A glutamate on a helix of the target, the molybdopterin synthase sulfur carrier subunit, lay beneath several side chains of the starting nanobody, at a site spanning that helix and a neighbouring strand.

Target sequence: MKVTIKLFAAARDAVGRRELVVDLEEGATAADLFEKLAGEFPKLNELAPFLLLSINREYAKREQALSEGDEIALIPPVSGG

Starting nanobody: QVQLQESGGGLVQAGGSLRLSCAASGSTSSINHEGWYRQAPGKQRELLASIDRRSWTIYADSVKDRFTISRDNAKNTVYLQINSLKPEDTAVYYCNSVIILSDGSRPVYWGQGTQVTVSS

Structure prediction before any mutation:
């Protein structure tokens, strides 16, 4: 199952790229994706509790199952402090 | 401790292909994930692809259609197939391995690099 990850602002800086393609097992959730990305990009792990997630331009919960061809955006919070 | 040895680089004409190998030795059962990176002169080292213990993979979008990462567990070797090579792919290619320890630290081991040169 292939999904595309769009990275913005601090998330893009943490990864060093604006876009990744990830191949996951069928049945993987957005939480599984976060765990994988946080393990590979430590600076992203620091942002993970605060990141908002969208799937196909709709805000989504982390327990939501992913599907082939999904476009996931990782959206860090606006700076407020 | 993990030791990594890259091989398979060389000079190739544009449009050609190479298969890069990263052989791992030492504490290889502890590896969480392994990746391929490259660094061109004057540029930062960039991720190309990675593969984890579940065989889940990540690709940089710029190479997703031309590069393929795979692993042979029996040989403790990770491969990067690099196809349709362009002169801008000229770089030193590095593999790495990342271990995640119980205290949360993430030691990273790098190979020495293998040169890929693509002529027009």
């Amino acid at each position: 199952m292939k999904v595309t990850i769009k990275l913005f602002a601090a998330a893009r800086d943490a990864v060093g790229r604006r876009e990744l393609v990830v191949d996951l097992e069928e049945g993987a959730t957005a939480a599984d994706l976060f765990e994988k990305l946080a393990g590979e990009f430590p600076k992203l792990n620091e942002l993970a509790p605060f990141l908002l997630l969208s799937i196909n331009r709709e805000y989504a919960k982390r327990e939501q199952a992913l599907s082939e061809g999904d476009e996931i955006a990782l959206i860090p919070p606006v700076s407020g402090g | 401790q993990v030791q990594l040895q890259e091989s398979g680089g060389g000079l190739v004409q544009a449009g050609g292909s190479l298969r890069l190998s990263c052989a791992a030795s030492g504490s290889t059962s502890s590896i969480n994930h392994e990746g391929w990176y490259r660094q061109a002169p004057g540029k930062q080292r960039e991720l190309l692809a990675s593969i984890d213990r579940r065989s889940w993979t990540i690709y940089a979008d710029s190479v997703k259609d031309r590069f393929t990462i795979s692993r042979d567990n029996a040989k403790n070797t990770v491969y990067l197939q690099i196809n349709s090579l362009k002169p801008e792919d000229t770089a030193v290619y590095y593999c790495n391995s990342v271990i995640i320890l119980s205290d949360g630290s993430r030691p990273v081991y790098w190979g020495q690099g293998t040169q890929v040169t693509v002529s027009s």

All structures were computed, so every effect on binding described here is a prediction rather than a measurement. Residues are numbered sequentially along each chain, without an antibody numbering scheme.

The glutamate, target E40, met binder H33 of CDR1 and S50 and I58 of CDR2. Binder D52 lay near it, like charges notwithstanding, and formed a salt bridge with target K36. The backbones of binder T57 and Y59 hydrogen-bonded to the target strand at D23 and V21. Each mutant carried one change to the incumbent, the best design up to that point.

The first mutant changed S to K at position 50, where the serine had hydrogen-bonded to target E40. For the binder in complex with the target, this was predicted to be a strongly affinity-reducing change. No reliable pose emerged. Although lysine complements glutamate in charge, it was probably too long for a space that suited a short hydroxyl side chain.

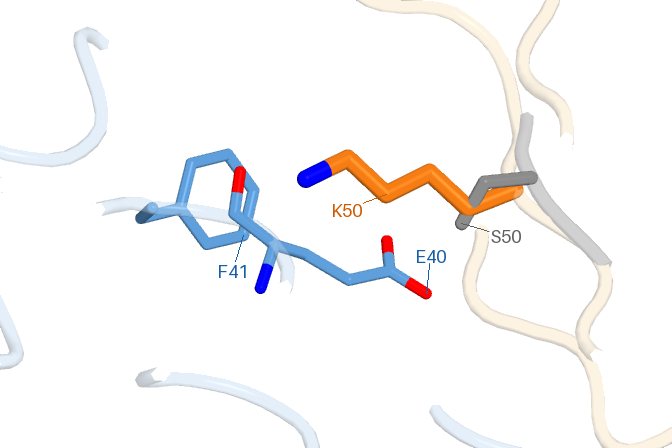
S to K at position 50, laid onto the earlier pose near target E40 and F41, with the old side chain gray, the new one orange and target residues blue. Dashes in these pictures mark polar contacts in a single prediction; the description keeps to bonds found in a majority of the models.

In CDR3, R to F at position 106 replaced an arginine that grazed target A38, G39, P42 and N45. Relative to the incumbent, the mutant was predicted to bind much worse, and it could not be placed with confidence. The arginine's charge or flexible reach may have mattered more than its light contacts suggested.

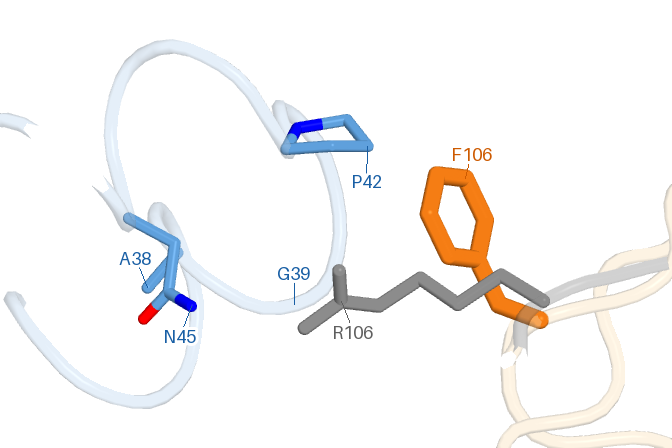
R to F at position 106, laid onto the earlier pose beside target A38, G39, P42 and N45.

R to Y at position 106 exchanged the same lightly touching arginine for a ring bearing a hydroxyl. This seemed, in the model, to diminish affinity sharply. The complex again had no dependable arrangement, suggesting that one polar group on a rigid ring could not stand in for a guanidinium.

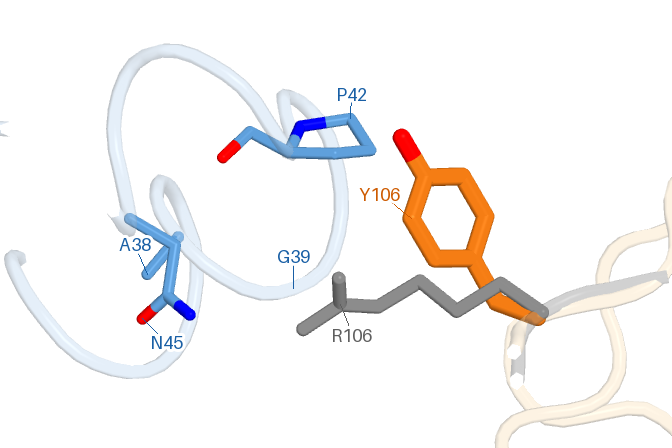
R to Y at position 106, overlaid on the earlier pose with target A38, G39, P42 and N45.

The CDR2 change I to F at position 58 altered a residue resting between the target's strand (L20, V22) and helix (K36, E40). Once it was introduced, the nanobody became a far weaker predicted binder, with no trustworthy pose. Phenylalanine kept the hydrophobic character, but its broad, flat ring probably fitted this groove poorly.

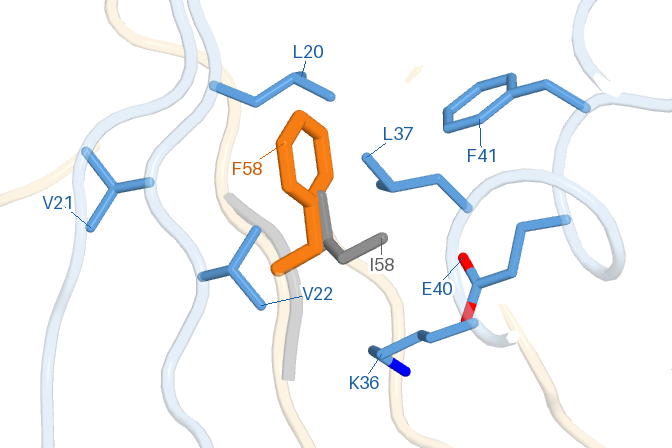
I to F at position 58, laid onto the earlier pose among target L20, V22, K36 and E40.

I to D at position 100 put a charge in CDR3, where the isoleucine had only brushed target G39. The mutant was predicted to gain a great deal of affinity and became the incumbent. D100 made no persistent contact with the target, while binder W56 lost its backbone hydrogen bond to target K36, and binder I58 lost contact with target E40. The contacts therefore did not explain the gain. An effect on the shape or solvation of CDR3 was one possibility.

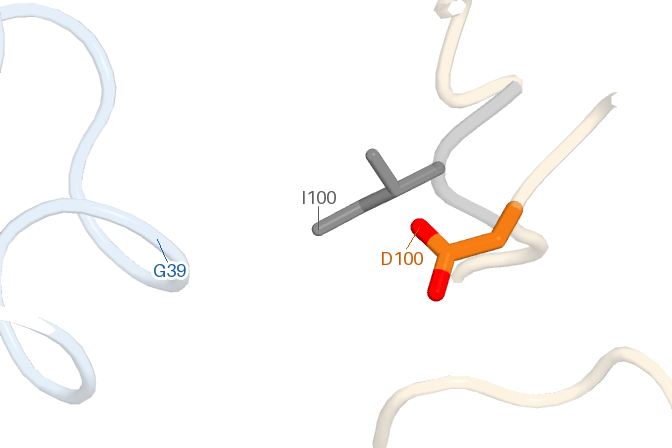
I to D at position 100, shown with target G39.

With D100 in place, the next mutant changed T to A at position 57, a CDR2 residue bonded backbone to backbone with target D23. The change was computed to be affinity-enhancing, and this mutant became the incumbent. A57 kept the hydrogen bond. Binder W56 regained its bond to target K36, and binder I58 its contact with target E40, whereas framework residues E46 and A60 lost their respective salt bridge and contact with target R17. The smaller side chain may have let CDR2 settle closer against the helix.

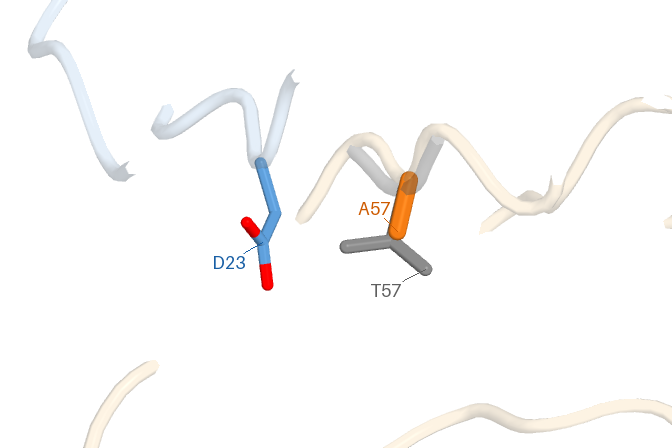
T to A at position 57, shown with target D23.

On this background, S to Y at position 50 replaced the serine that hydrogen-bonded to target E40. Relative to the incumbent, the mutant was expected to bind far worse. No convincing complex was obtained. Tyrosine retained a hydroxyl but carried it much farther from the backbone, so, as with lysine, lack of room was the likely cause.

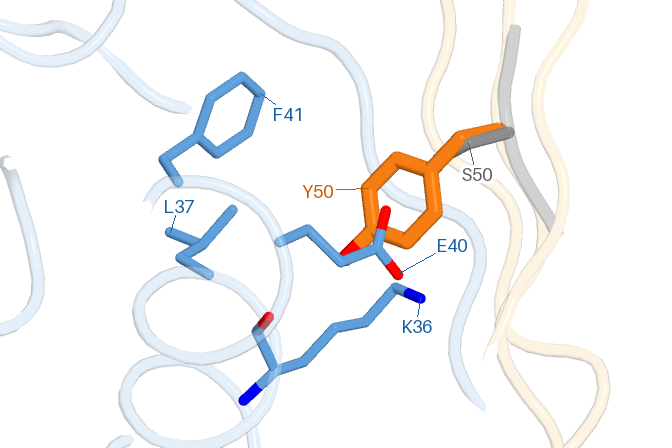
S to Y at position 50, laid onto the earlier pose near target K36, L37, E40 and F41.

W to F at position 56 altered a CDR2 tryptophan that lay against target L24, E25, A28, D32 and K36 and shared a backbone hydrogen bond with K36. The change seemed to diminish predicted affinity greatly, leaving the pose uncertain. Phenylalanine is smaller and lacks the indole NH, and it probably could not cover the same mixed polar and nonpolar patch.

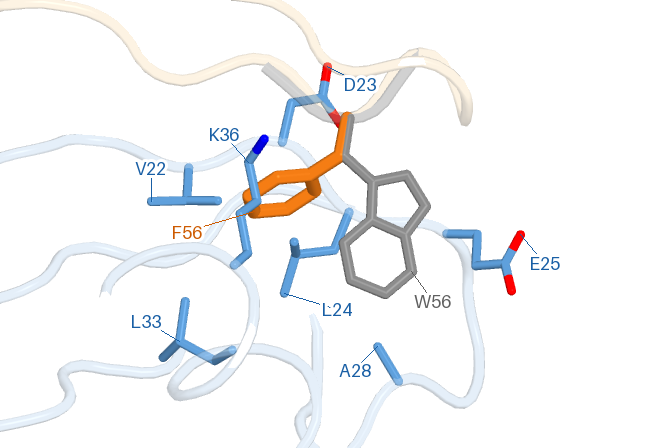
W to F at position 56, overlaid on the earlier pose with target L24, E25, A28 and K36.

Also in CDR2, R to Y at position 54 replaced an arginine in marginal contact with target E35 and K36. With this change, the nanobody became a much weaker binder in the prediction, and its placement was unresolved. Such slight contacts offered little explanation, although the arginine may have supplied a longer-range attraction to acidic target residues such as E35.

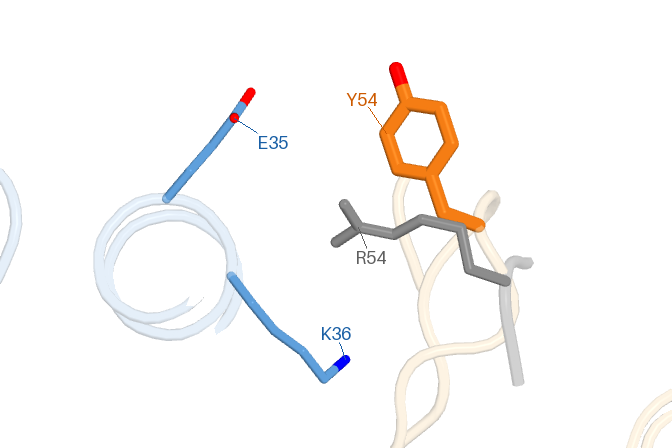
R to Y at position 54, shown with target E35 and K36.

A to H at position 57 placed an imidazole on the residue whose backbone paired with target D23. The mutant was predicted to lose much of the incumbent's affinity, and no credible pose was found. A bulky side chain here may have hindered the close approach that backbone pairing requires.

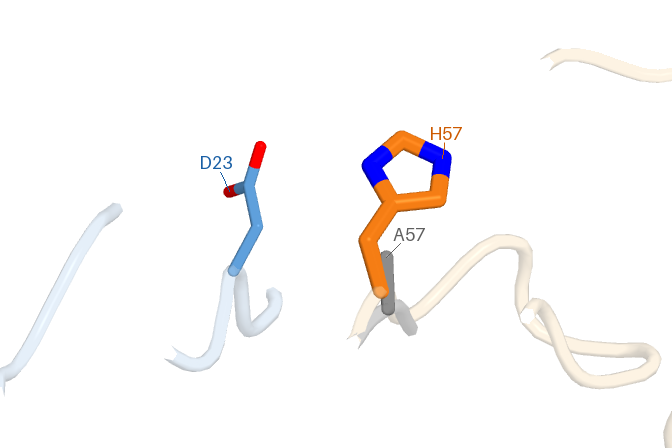
A to H at position 57, shown with target D23.

A to N at position 57 offered a modest polar side chain at the same backbone contact with target D23. In the modelled complex, this was a strongly affinity-reducing change. N57 nevertheless kept the hydrogen bond and also leaned against D23, and the salt bridge between binder E46 and target R17 returned. These added contacts did not account for the loss. Taken with threonine and histidine, the result suggested that a minimal side chain suited this position best.

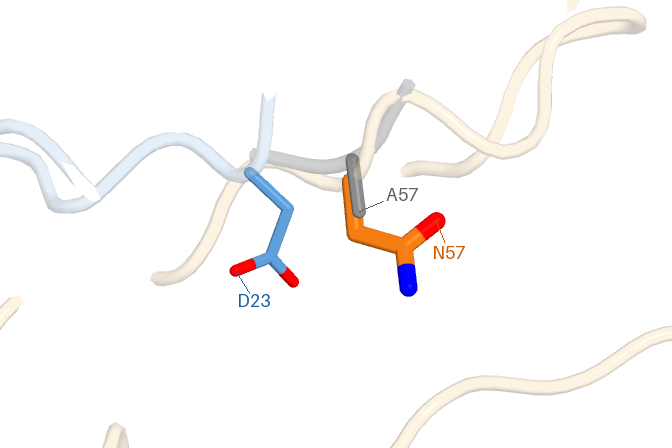
A to N at position 57, shown with target D23.

I to A at position 58 shortened the side chain lying among target L20, V22, K36 and E40. Relative to the incumbent, the mutant was computed to bind much worse. It yielded no reliable binding geometry, plausibly because a methyl group left the groove between strand and helix unfilled.

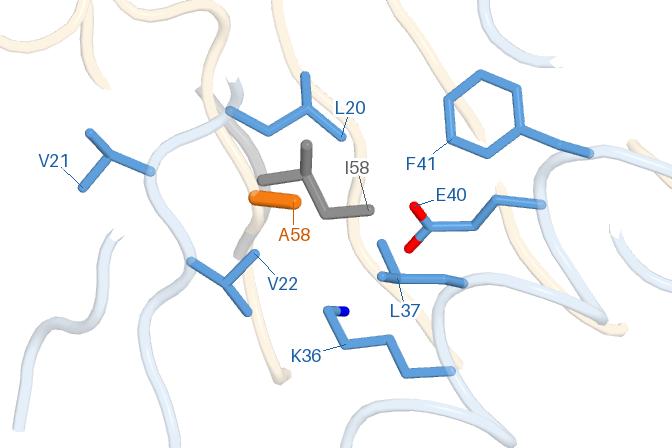
I to A at position 58, shown among target L20, V22, K36 and E40.

I to W at position 58 put the largest aromatic side chain where isoleucine had met those same target residues. This seemed to diminish modelled affinity severely, and the binder found no well-defined position. With alanine, phenylalanine and tryptophan all disfavored, the groove appeared to select for size and shape as well as hydrophobicity.

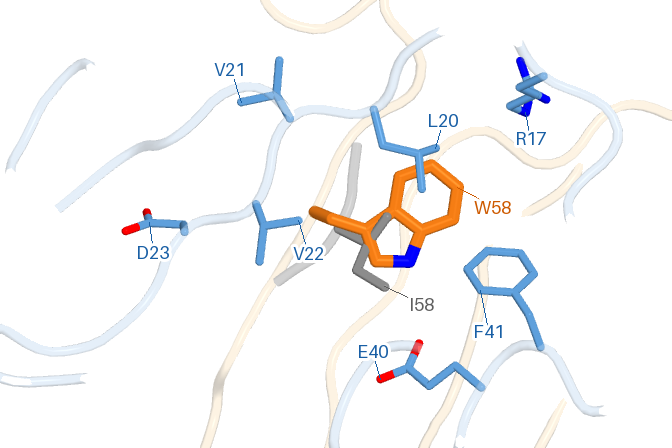
I to W at position 58, laid onto the earlier pose near target L20, V22, E40 and F41.

W to V at position 56 substituted a short, branched side chain for the indole spanning target L24, E25, A28, D32 and K36. Once it was introduced, the nanobody was expected to be a far weaker binder. The pose was indeterminate. Like phenylalanine, valine probably offered too little surface to bridge strand, loop and helix.

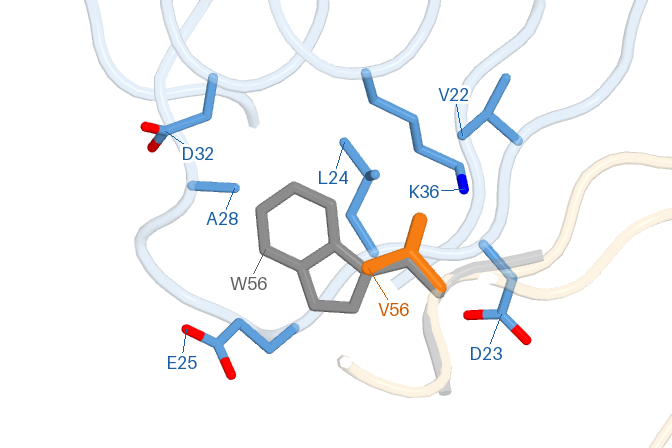
W to V at position 56, overlaid on the earlier pose with target L24, E25, A28, D32 and K36.

In CDR1, H to K at position 33 replaced a histidine that rested against target E40. The mutant was predicted to lose affinity by a wide margin. K33 kept the contact and added a salt bridge to E40, and binder D52 no longer lay close to that like charge. However, binder W56 lost its backbone hydrogen bond to target K36. The new ion pair may have come at the cost of shifting CDR2 and desolvating the lysine.

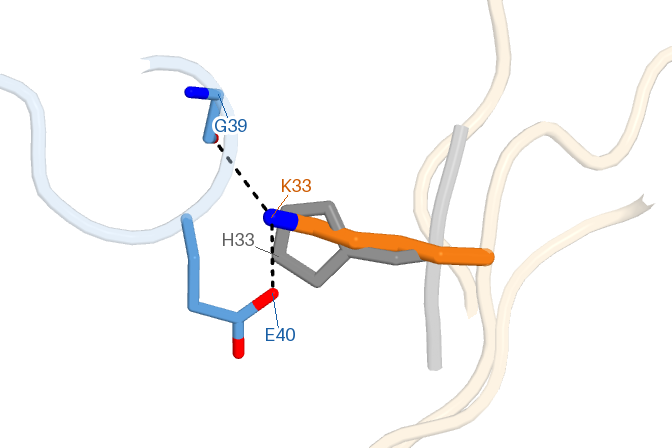
H to K at position 33, shown with target G39 and E40.

R to Q at position 106 altered the CDR3 arginine, which in the incumbent now lay against target G39 and hydrogen-bonded to its backbone. For the modelled complex, this was a strongly affinity-reducing change. Q106 only skimmed G39, without the hydrogen bond. Together with the aromatic mutants, this suggested a preference for a long, positively charged donor near the end of the target helix.

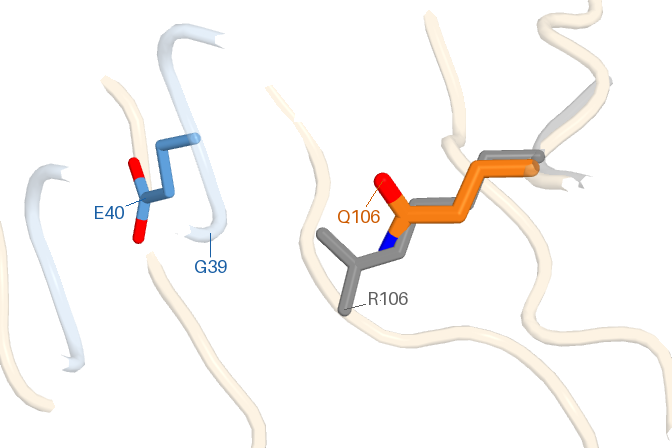
R to Q at position 106, shown with target G39 and E40.

The best design overall carried I to D at position 100 and T to A at position 57. It was predicted to bind far better than the starting nanobody, through a confidently modelled interface.

Final sequence: QVQLQESGGGLVQAGGSLRLSCAASGSTSSINHEGWYRQAPGKQRELLASIDRRSWAIYADSVKDRFTISRDNAKNTVYLQINSLKPEDTAVYYCNSVIDLSDGSRPVYWGQGTQVTVSS

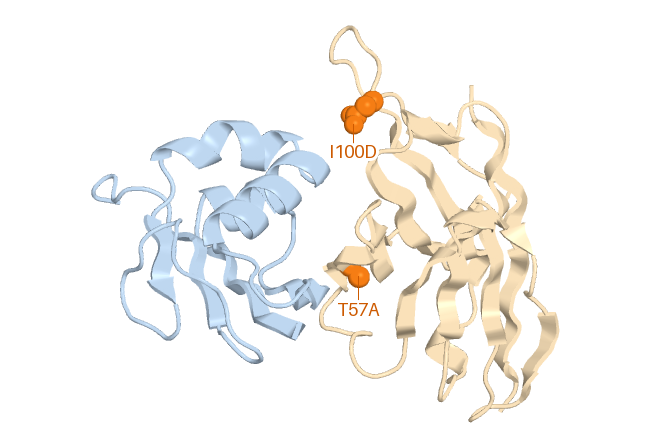
The whole final complex, with the target pale blue, the binder pale orange and the side chains that differ from the start as orange spheres.

The predictions favored an interface carried by CDR2. Binder position 56 preferred the broad indole of tryptophan, and position 58 the medium-sized, branched isoleucine between the target's strand and helix. Binder positions 57 and 59 paired through their backbones with target D23 and V21, with alanine the best residue tried at 57. Around target E40, the models favored a small hydrogen-bonding serine at binder position 50 and histidine over lysine at 33. At the margins, they favored arginine at binder positions 54 and 106 and, for unclear reasons, aspartate over isoleucine at 100. The salt bridge from binder D52 to target K36 and the contact of binder L47 with target F41 persisted but were not tested.

The predictions argued against adding bulk at binder positions 50, 57 and 58, trimming 56 or 58, and replacing either of those arginines. They also cautioned against judging a change by its new contacts alone, since mutants that gained a salt bridge to target E40 or R17 still fared much worse.